The target is a CSD domain-containing protein from Pseudomonadota.

Target sequence: MTTGTVRYVVPDGGWGFISRDDKQPKVFLHISEVQAAGFDEIVKGQRWAFTLKAGQDGRMSATDLEVIA

Starting nanobody, numbered sequentially along the chain: EVQLVESGGGLVQPGGSLRLSCAASGVTFSIVSMGWFRQAPGKGREFVATHLDFPPYRRTNYADSVKGRFTISRDNAGNSVYLQMNSLRAEDTAVYYCLFVAISEDNLDDIYQYWGQGTQVTVSS

Computed backbone of the complex, before any changes:
């Protein structure tokens, strides 16, 4: 379980990046994961707990989101 | 230096078609998203269409007002994006801007947004 804060949201709102509390590289967040957690939008400043999912080239994205303080 | 050059705008009759192109040069980072926004006089900028390529996410998305009429596509070589606009209406009149979003391969703290200069689309009898 990893935690962090949304620090970037693309202008169309479809994806963003989470800055991790453990200071590791940022994690990609797609709006579908936010919607799966019951929310309509990616909001800059929102805090999440999540599972890391490694992509093709080792880039990390967030899944299994739970909202936290 | 990154430069985005839009083309394909113009004057067209209602029901007509246009194809917009946006080509990027000088990009040294990974382009993960390409899209189109538009702005009519006196209005805020409005989302039109986007293509995201950040595996496993490969998605296209459209504003509700253009679904079924507009199609976004990209060059397989990766630095051009297109917007095919069919069944054009007066309310589609706007300056259309392309947006490219790129990231550093080594550091995701470096997220770069590039906007084109805009191309005018006018739909009028």
């Amino acid at each position: 379980m990893t935690t962090g804060t949304v620090r970037y949201v693309v202008p169309d709102g479809g994806w963003g990046f989470i800055s991790r509390d453990d200071k590791q590289p940022k994690v990609f967040l797609h709006i579908s994961e936010v919607q799966a957690a019951g929310f309509d939008e990616i909001v800059k400043g929102q805090r999440w707990a999540f599972t890391l999912k490694a992509g093709q080239d080792g880039r990390m994205s967030a899944t299994d989101l739970e909202v936290i303080a | 230096e990154v430069q985005l050059v839009e083309s394909g705008g113009g004057l067209v009759q209602p029901g007509g078609s246009l194809r917009l192109s946006c080509a990027a040069s000088g990009v040294t980072f990974s382009i993960v998203s390409m899209g189109w926004f538009r702005q009519a006089p006196g209005k805020g900028r409005e989302f039109v269409a986007t293509h995201l390529d950040f595996p496993p996410y490969r998605r296209t998305n459209y504003a509700d007002s253009v679904k079924g009429r507009f199609t976004i596509s990209r060059d397989n070589a990766g630095n051009s994006v297109y917007l095919q606009m069919n069944s054009l209406r007066a309310e589609d009149t706007a300056v259309y801007y392309c947006l490219f979003v790129a990231i550093s391969e080594d550091n995701l703290d470096d997220i770069y947004q590039y906007w084109g200069q805009g191309t005018q689309v006018t739909v009028s009898s």

All the structures and changes in binding described here are computed predictions, not laboratory measurements.

## Step 1: L108I

With L108I, in CDR3, the nanobody is predicted to bind better. Isoleucine lies against the target's F17 and K26, just as leucine did. Next door, the binder's D109 trades its salt bridge with K26 for a backbone hydrogen bond to the same residue. Branching closer to the backbone may settle the loop differently, though the contacts offer no clear reason for the gain. This design becomes the template, the best so far, on which further swaps are made.

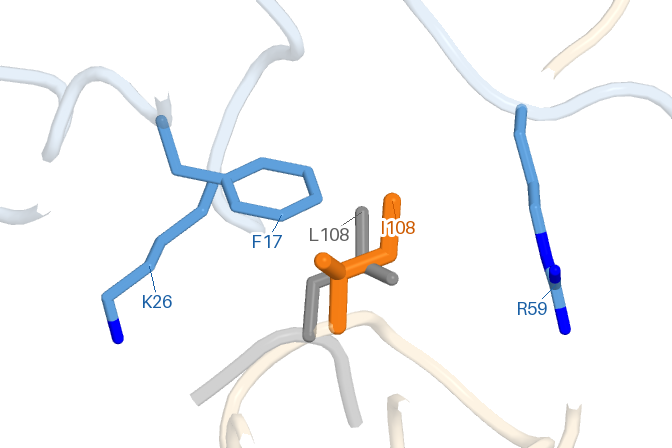
L108I beside the target's F17, K26 and R59, with the old side chain in gray, the new one in orange and target residues in blue. The close-ups each come from a single predicted structure, whose polar contacts are dashed; the text goes by what most predictions agree on, which may be fewer bonds.

## Step 2: Q113F

Q113F, further along CDR3, ranks lower than the template. Glutamine hydrogen-bonds to the target's Y8 and rests on P11, whereas phenylalanine gives up both and touches V10. Other contacts shift too, with the binder's V32 leaving W15 and its F54 leaving F17. A ring with no polar atoms seems a poor replacement for a side chain that can pair with a tyrosine hydroxyl. Q113 stays.

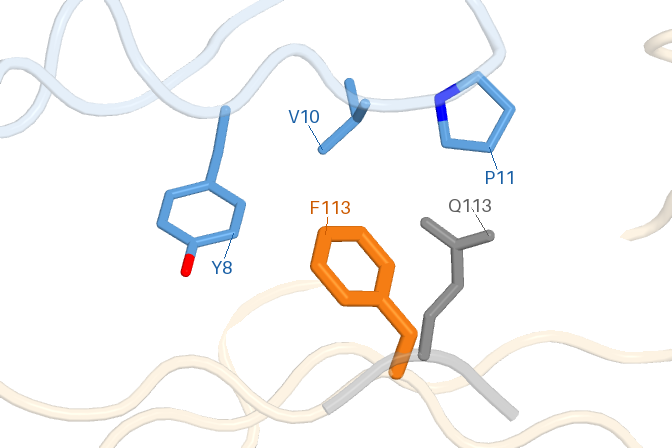
Q113F with the target's Y8, V10 and P11.

## Step 3: Y57H, N107L, I108D, I111F

Combining Y57H in CDR2 with N107L, I108D and I111F in CDR3 makes the design far less likely to bind, by the model. No reliable complex emerges, so only the old contacts can be read. Y57 lay on the target's F28 and H30 and hydrogen-bonded to E33 and K53. N107 touched P25, while both isoleucines covered F17. Putting a charge against that ring could be costly, but no single swap can be blamed, and all four are dropped.

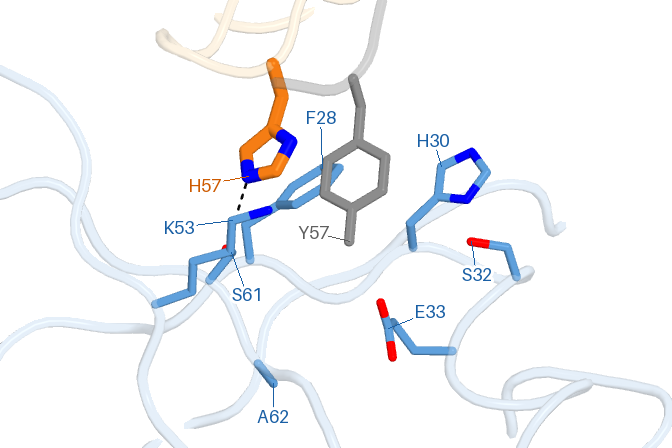
Y57H amid target residues including F28, H30, E33 and K53.

## Step 4: D106G

D106G ranks about level with the template. This CDR3 aspartate has no consistent partner on the target. With glycine there, the backbone at binder positions 104 and 106 hydrogen-bonds to the target's R59, and I108 forms a backbone bond with K26. Glycine's extra flexibility may offset what those bonds offer. The template is unchanged.

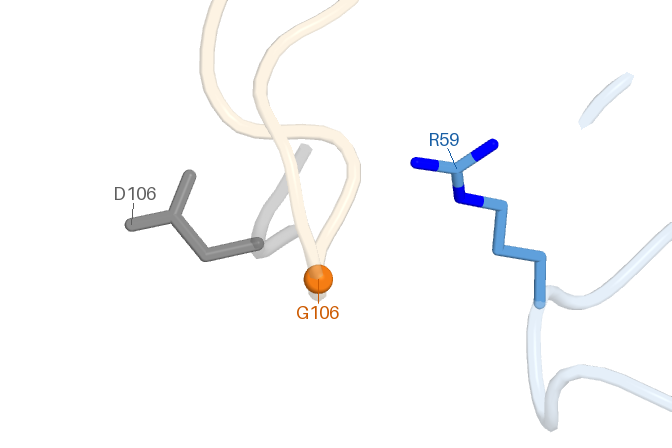
D106G near the target's R59.

## Step 5: V32I, F54Y, D106G, N107S

The set of V32I, F54Y, D106G and N107S is predicted to bind about as well as the template. In CDR1, the longer I32 reaches the target's F17 as well as W15. In CDR2, Y54 keeps phenylalanine's contacts with the target's F17, F28 and R59, and adds a hydrogen bond to the M60 backbone. However, S107 only grazes P25, G106 has no lasting contact, and the binder's T50 slips off D12. Gains and losses may cancel, and none of the swaps is kept.

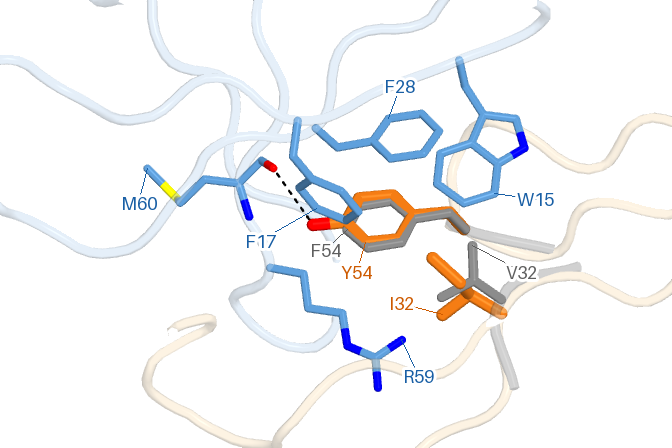
F54Y and V32I with the target's W15, F17, F28, R59 and M60.

## Step 6: L52Y, F54V, Y57P, D109L

Three CDR2 swaps, L52Y, F54V and Y57P, together with D109L in CDR3, are expected to give a much weaker binder. Y52 keeps the target's W15 and bonds to H30, but leaves F28. The small V54 touches W15 and F28 while losing F17 and the target's R59. P57 holds none of tyrosine's contacts, and L109 simply preserves the backbone bond to K26. Removing the rings at 54 and 57 is a plausible cause, though this step cannot separate the swaps. The template stands.

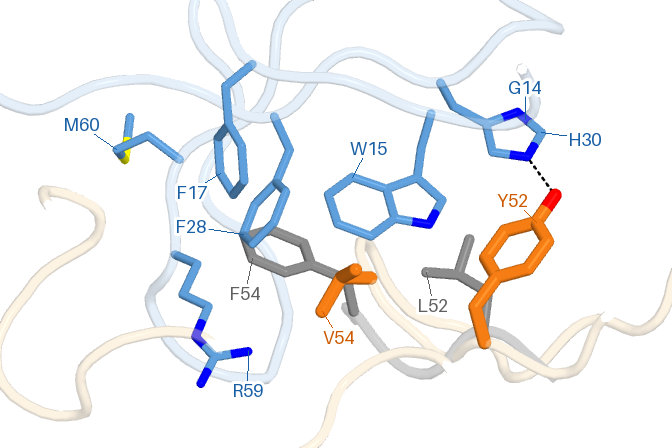
F54V and L52Y among target residues including W15, F17, F28 and H30.

## Step 7: S33G, L52M, F54G, I103Y

A design carrying S33G, L52M, F54G and I103Y ranks far lower. The model cannot place it on the target with confidence. In the template, all four positions touch the target's exposed aromatic residues: S33 on W15, L52 on W15 and F28, F54 on F17 and F28, and I103 on F17. Two glycines probably strip away much of that cover and loosen the loops. The set is discarded.

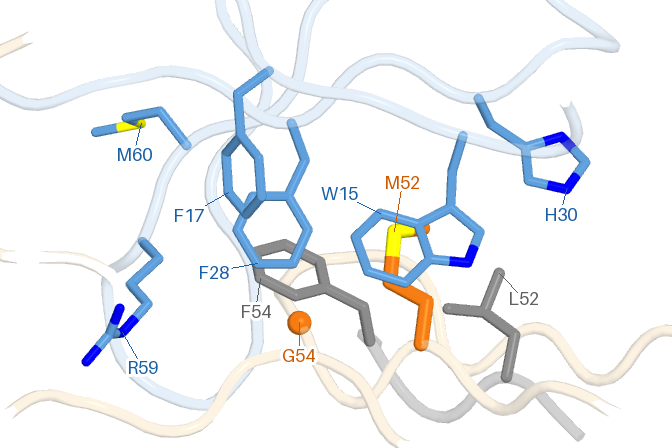
L52M and F54G with target residues including W15, F17, F28 and R59.

## Step 8: T50S

T50S, at the base of CDR2, is expected neither to help nor to hurt. Threonine rests against the target's D12, and serine, one methyl group smaller, hydrogen-bonds to it instead. Either small hydroxyl side chain appears to suit this aspartate. T50 remains.

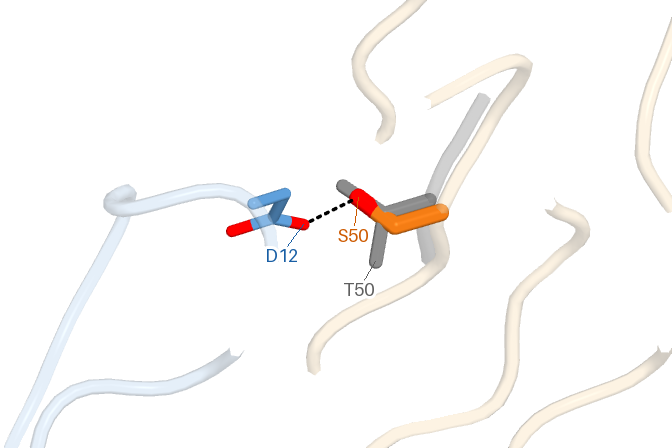
T50S next to the target's D12.

## Step 9: F54L

On its own, F54L is predicted to bind far worse. Leucine still meets the target's F28 and R59 but no longer reaches F17, and a new hydrogen bond from the binder's T50 to D12 does not make up the difference. Being hydrophobic is apparently not enough here. A broad, flat ring may be needed to span both target phenylalanines, so F54 is retained.

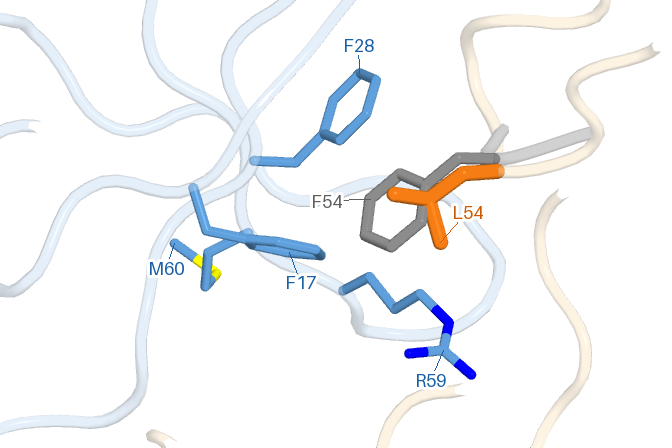
F54L with the target's F17, F28, R59 and M60.

## Step 10: F54I

F54I also ranks far below the template and is set aside. Like leucine, isoleucine keeps the target's F28 and R59 and misses F17. This time the binder's I108 comes off F17 too. Two differently branched side chains losing the same contact strengthens the inference that position 54 needs an aromatic ring.

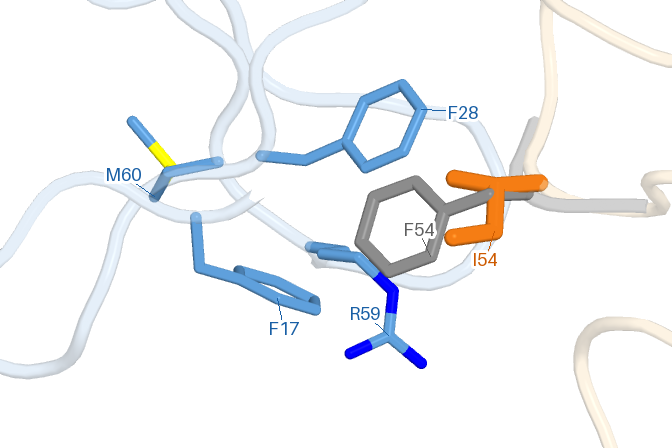
F54I with the target's F17, F28, R59 and M60.

## Step 11: I111L

I111L, in CDR3, is expected to hurt binding. Leucine keeps isoleucine's contacts with the target's Y8 and F17 and even adds W15, so the contacts do not explain the drop. Perhaps the loop prefers a residue that branches right next to the backbone. I111 stays in the template.

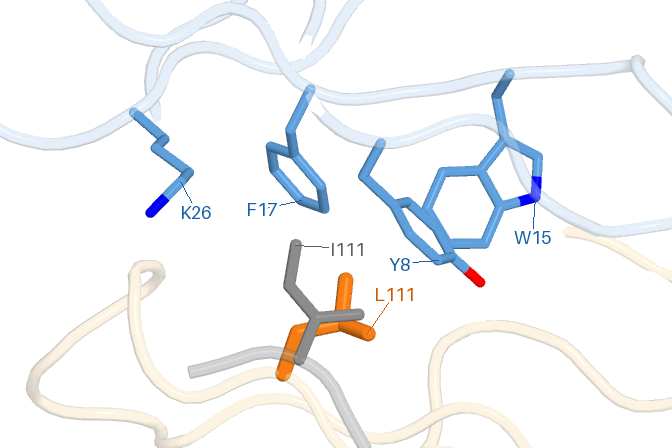
I111L among the target's Y8, W15, F17 and K26.

## Step 12: S30Y, F54Y, I103E, E105D

Together, S30Y, F54Y, I103E and E105D are expected to make a stronger binder. In CDR3, I103 lay against the target's F17 and R59, while E103 forms salt bridges with both K26 and R59. In CDR1, Y30 leans on that same arginine, replacing serine's hydrogen bond. Y54 preserves the ring contacts with F17, F28 and R59. D105 loses the backbone bond that E105 made to the arginine, and the binder's D109 loses its bond to K26.

An acid between two positive charges is an attractive explanation, but no swap here is tested alone. All four enter the new template.

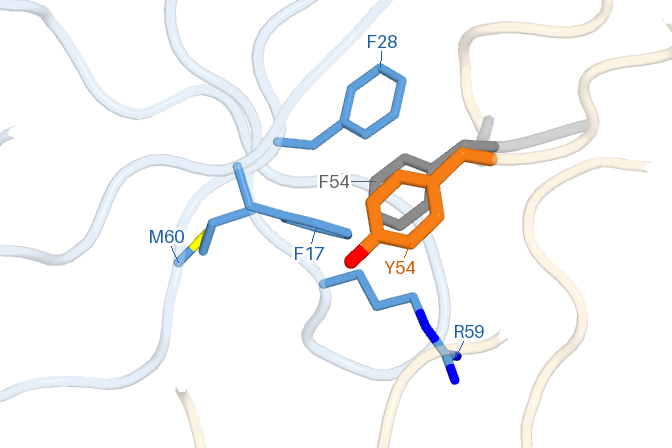
F54Y against the target's F17, F28, R59 and M60.

## Step 13: I108P

I108P leaves predicted binding about the same. In this template, I108 rests only on the target's K26, and proline exchanges that contact for a backbone hydrogen bond to the lysine. The trade seems even, which suggests the position has some latitude. Isoleucine is kept.

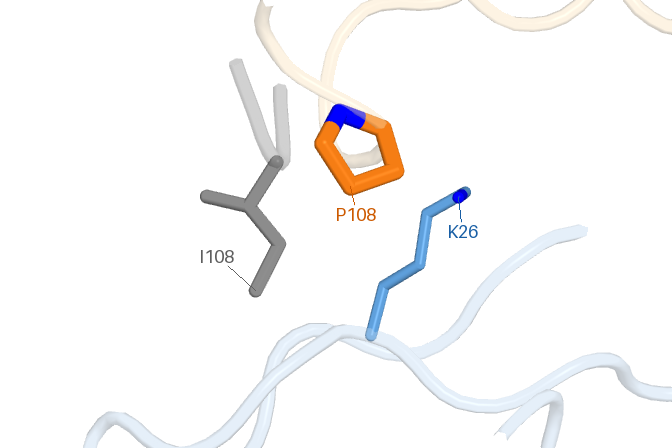
I108P beside the target's K26, with the old binder laid onto the new pose.

## Step 14: L52G, Y54L, P56F, Y57W

Remodelling CDR2 with L52G, Y54L, P56F and Y57W leaves the nanobody much less likely to bind, by the model. No trustworthy arrangement of the two proteins is found. L52, Y54 and Y57 all lay on the target's F28, while P56 only brushed the surface. Leucine at 54 already ranked far lower in step 9, making it a suspect, though the other swaps may add to the damage. None is carried forward.

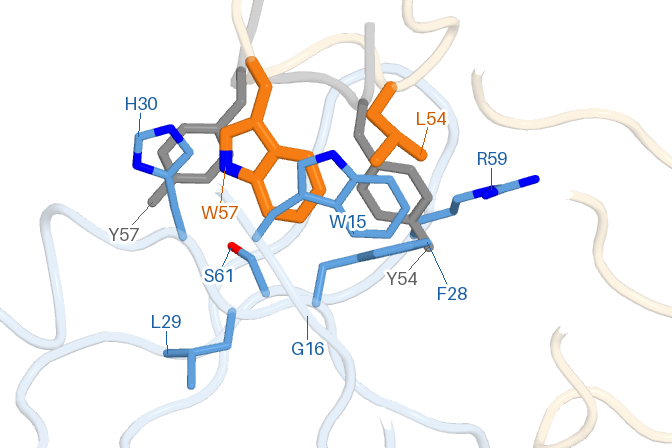
Y57W and Y54L with target residues including W15, F28, H30 and R59.

## Step 15: V101M

V101M, in CDR3, is predicted to bind worse. Valine sits against the target's Y8 and W15. Methionine keeps W15 but exchanges Y8 for V10. Although a few contacts appear elsewhere, the binder's S33 leaves W15, and its framework residue F37 leaves P11 and D12. The longer chain may be nudging the two surfaces apart here, and V101 is retained.

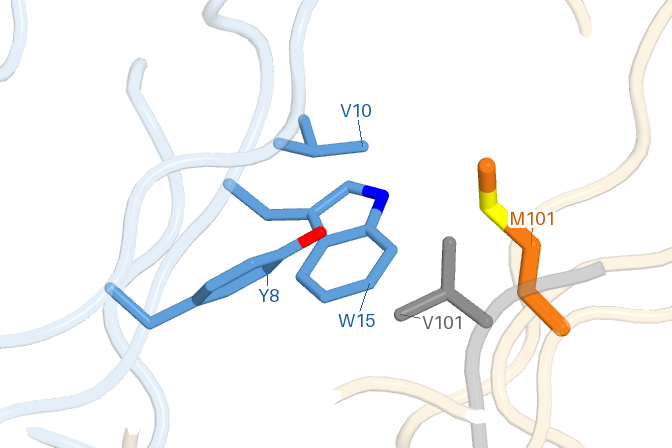
V101M with the target's Y8, V10 and W15.

## Step 16: L99W

L99W, near the start of CDR3, ranks lower. Leucine rests on the target's P11, and tryptophan covers both P11 and V10. Its neighbours lose ground, however: the binder's F37 comes off D12, V101 off Y8 and Q113 off P11. As in the previous step, extra bulk seems to disturb an already close fit. L99 stays.

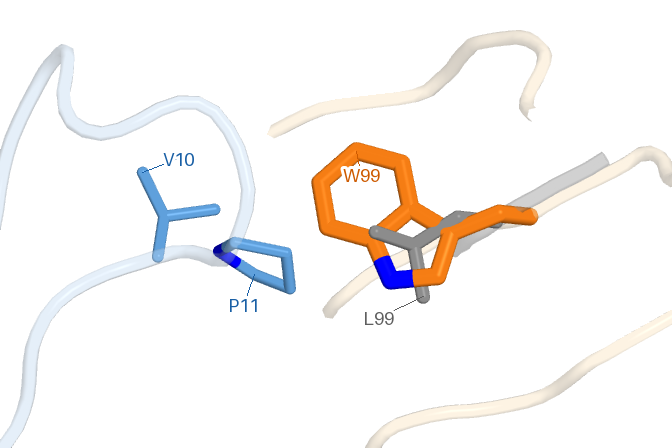
L99W over the target's V10 and P11.

## Step 17: Q113E

Q113E makes the design more likely to bind, by the model. In this template, glutamine touches the target's Y8 and P11 without a hydrogen bond. Glutamate keeps both contacts and bonds to Y8. The binder also gains a hydrogen bond from S33 to W15 and a backbone pairing between D106 and K26. A carboxylate is a good acceptor for a tyrosine hydroxyl, which could explain why it ranks higher where phenylalanine ranked lower. E113 joins the template.

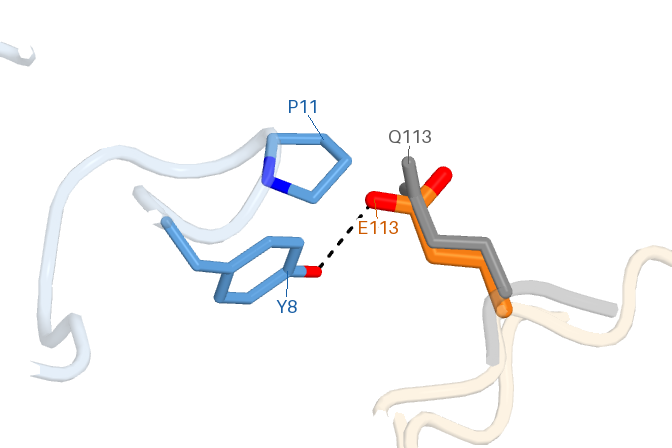
Q113E with the target's Y8 and P11.

## Step 18: I111V

With I111V, the design is expected to bind much as before. Valine holds the same contacts with the target's Y8 and F17, although the binder's D105 and D106 lose their backbone bonds to K26. Valine shares isoleucine's branch next to the backbone and leucine does not, which fits the idea from step 11. The template keeps I111.

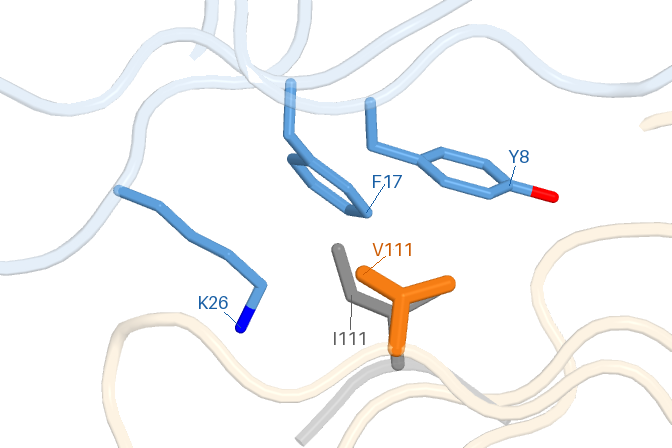
I111V beside the target's Y8, F17 and K26.

## What this target wants

The best design is the template from step 17, carrying S30Y, F54Y, I103E, E105D, L108I and Q113E. It ranks far above the starting nanobody, and its interface is modelled with confidence.

Final sequence: EVQLVESGGGLVQPGGSLRLSCAASGVTFYIVSMGWFRQAPGKGREFVATHLDYPPYRRTNYADSVKGRFTISRDNAGNSVYLQMNSLRAEDTAVYYCLFVAESDDNIDDIYEYWGQGTQVTVSS

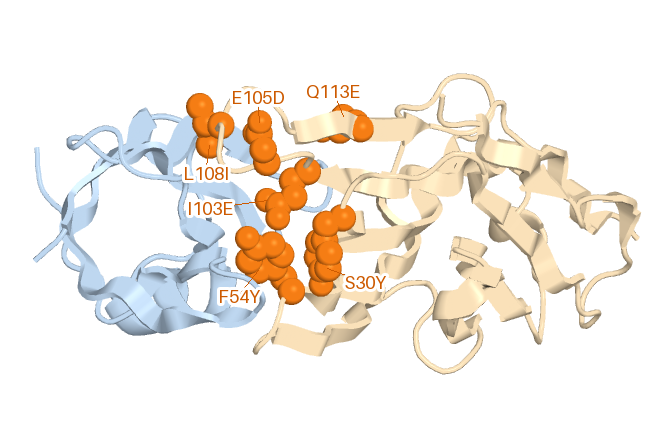
The final complex, with the target in pale blue, the binder in pale orange and the side chains that differ from the start as orange spheres.

Above all, the predictions favor covering the target's aromatic patch of Y8, W15, F17 and F28. Binder position 54 needs a ring, phenylalanine or tyrosine, that spans F17 and F28. L52 and Y57 complete the cover on F28, and every design that changed either ranked far lower, though always with other swaps. Compact hydrophobic residues suit the rest: leucine at 99, valine at 101, isoleucine at 108, and isoleucine or valine at 111. The framework's F37, F47 and W115 enclose the target's P11 and D12.

Around that core, the predictions favor acids with specific partners. Glutamate at binder position 113 pairs with the target's Y8. Glutamate at 103 bridges its K26 and R59, though this swap ranked higher only as part of a group. Serine at 50, glycine at 106 and proline at 108 are tolerated without a predicted gain.

The changes to avoid are an aliphatic side chain at 54, extra bulk at 99 or 101, leucine at 111, phenylalanine at 113, and wholesale rewriting of the CDR2 residues that lie on the aromatic patch.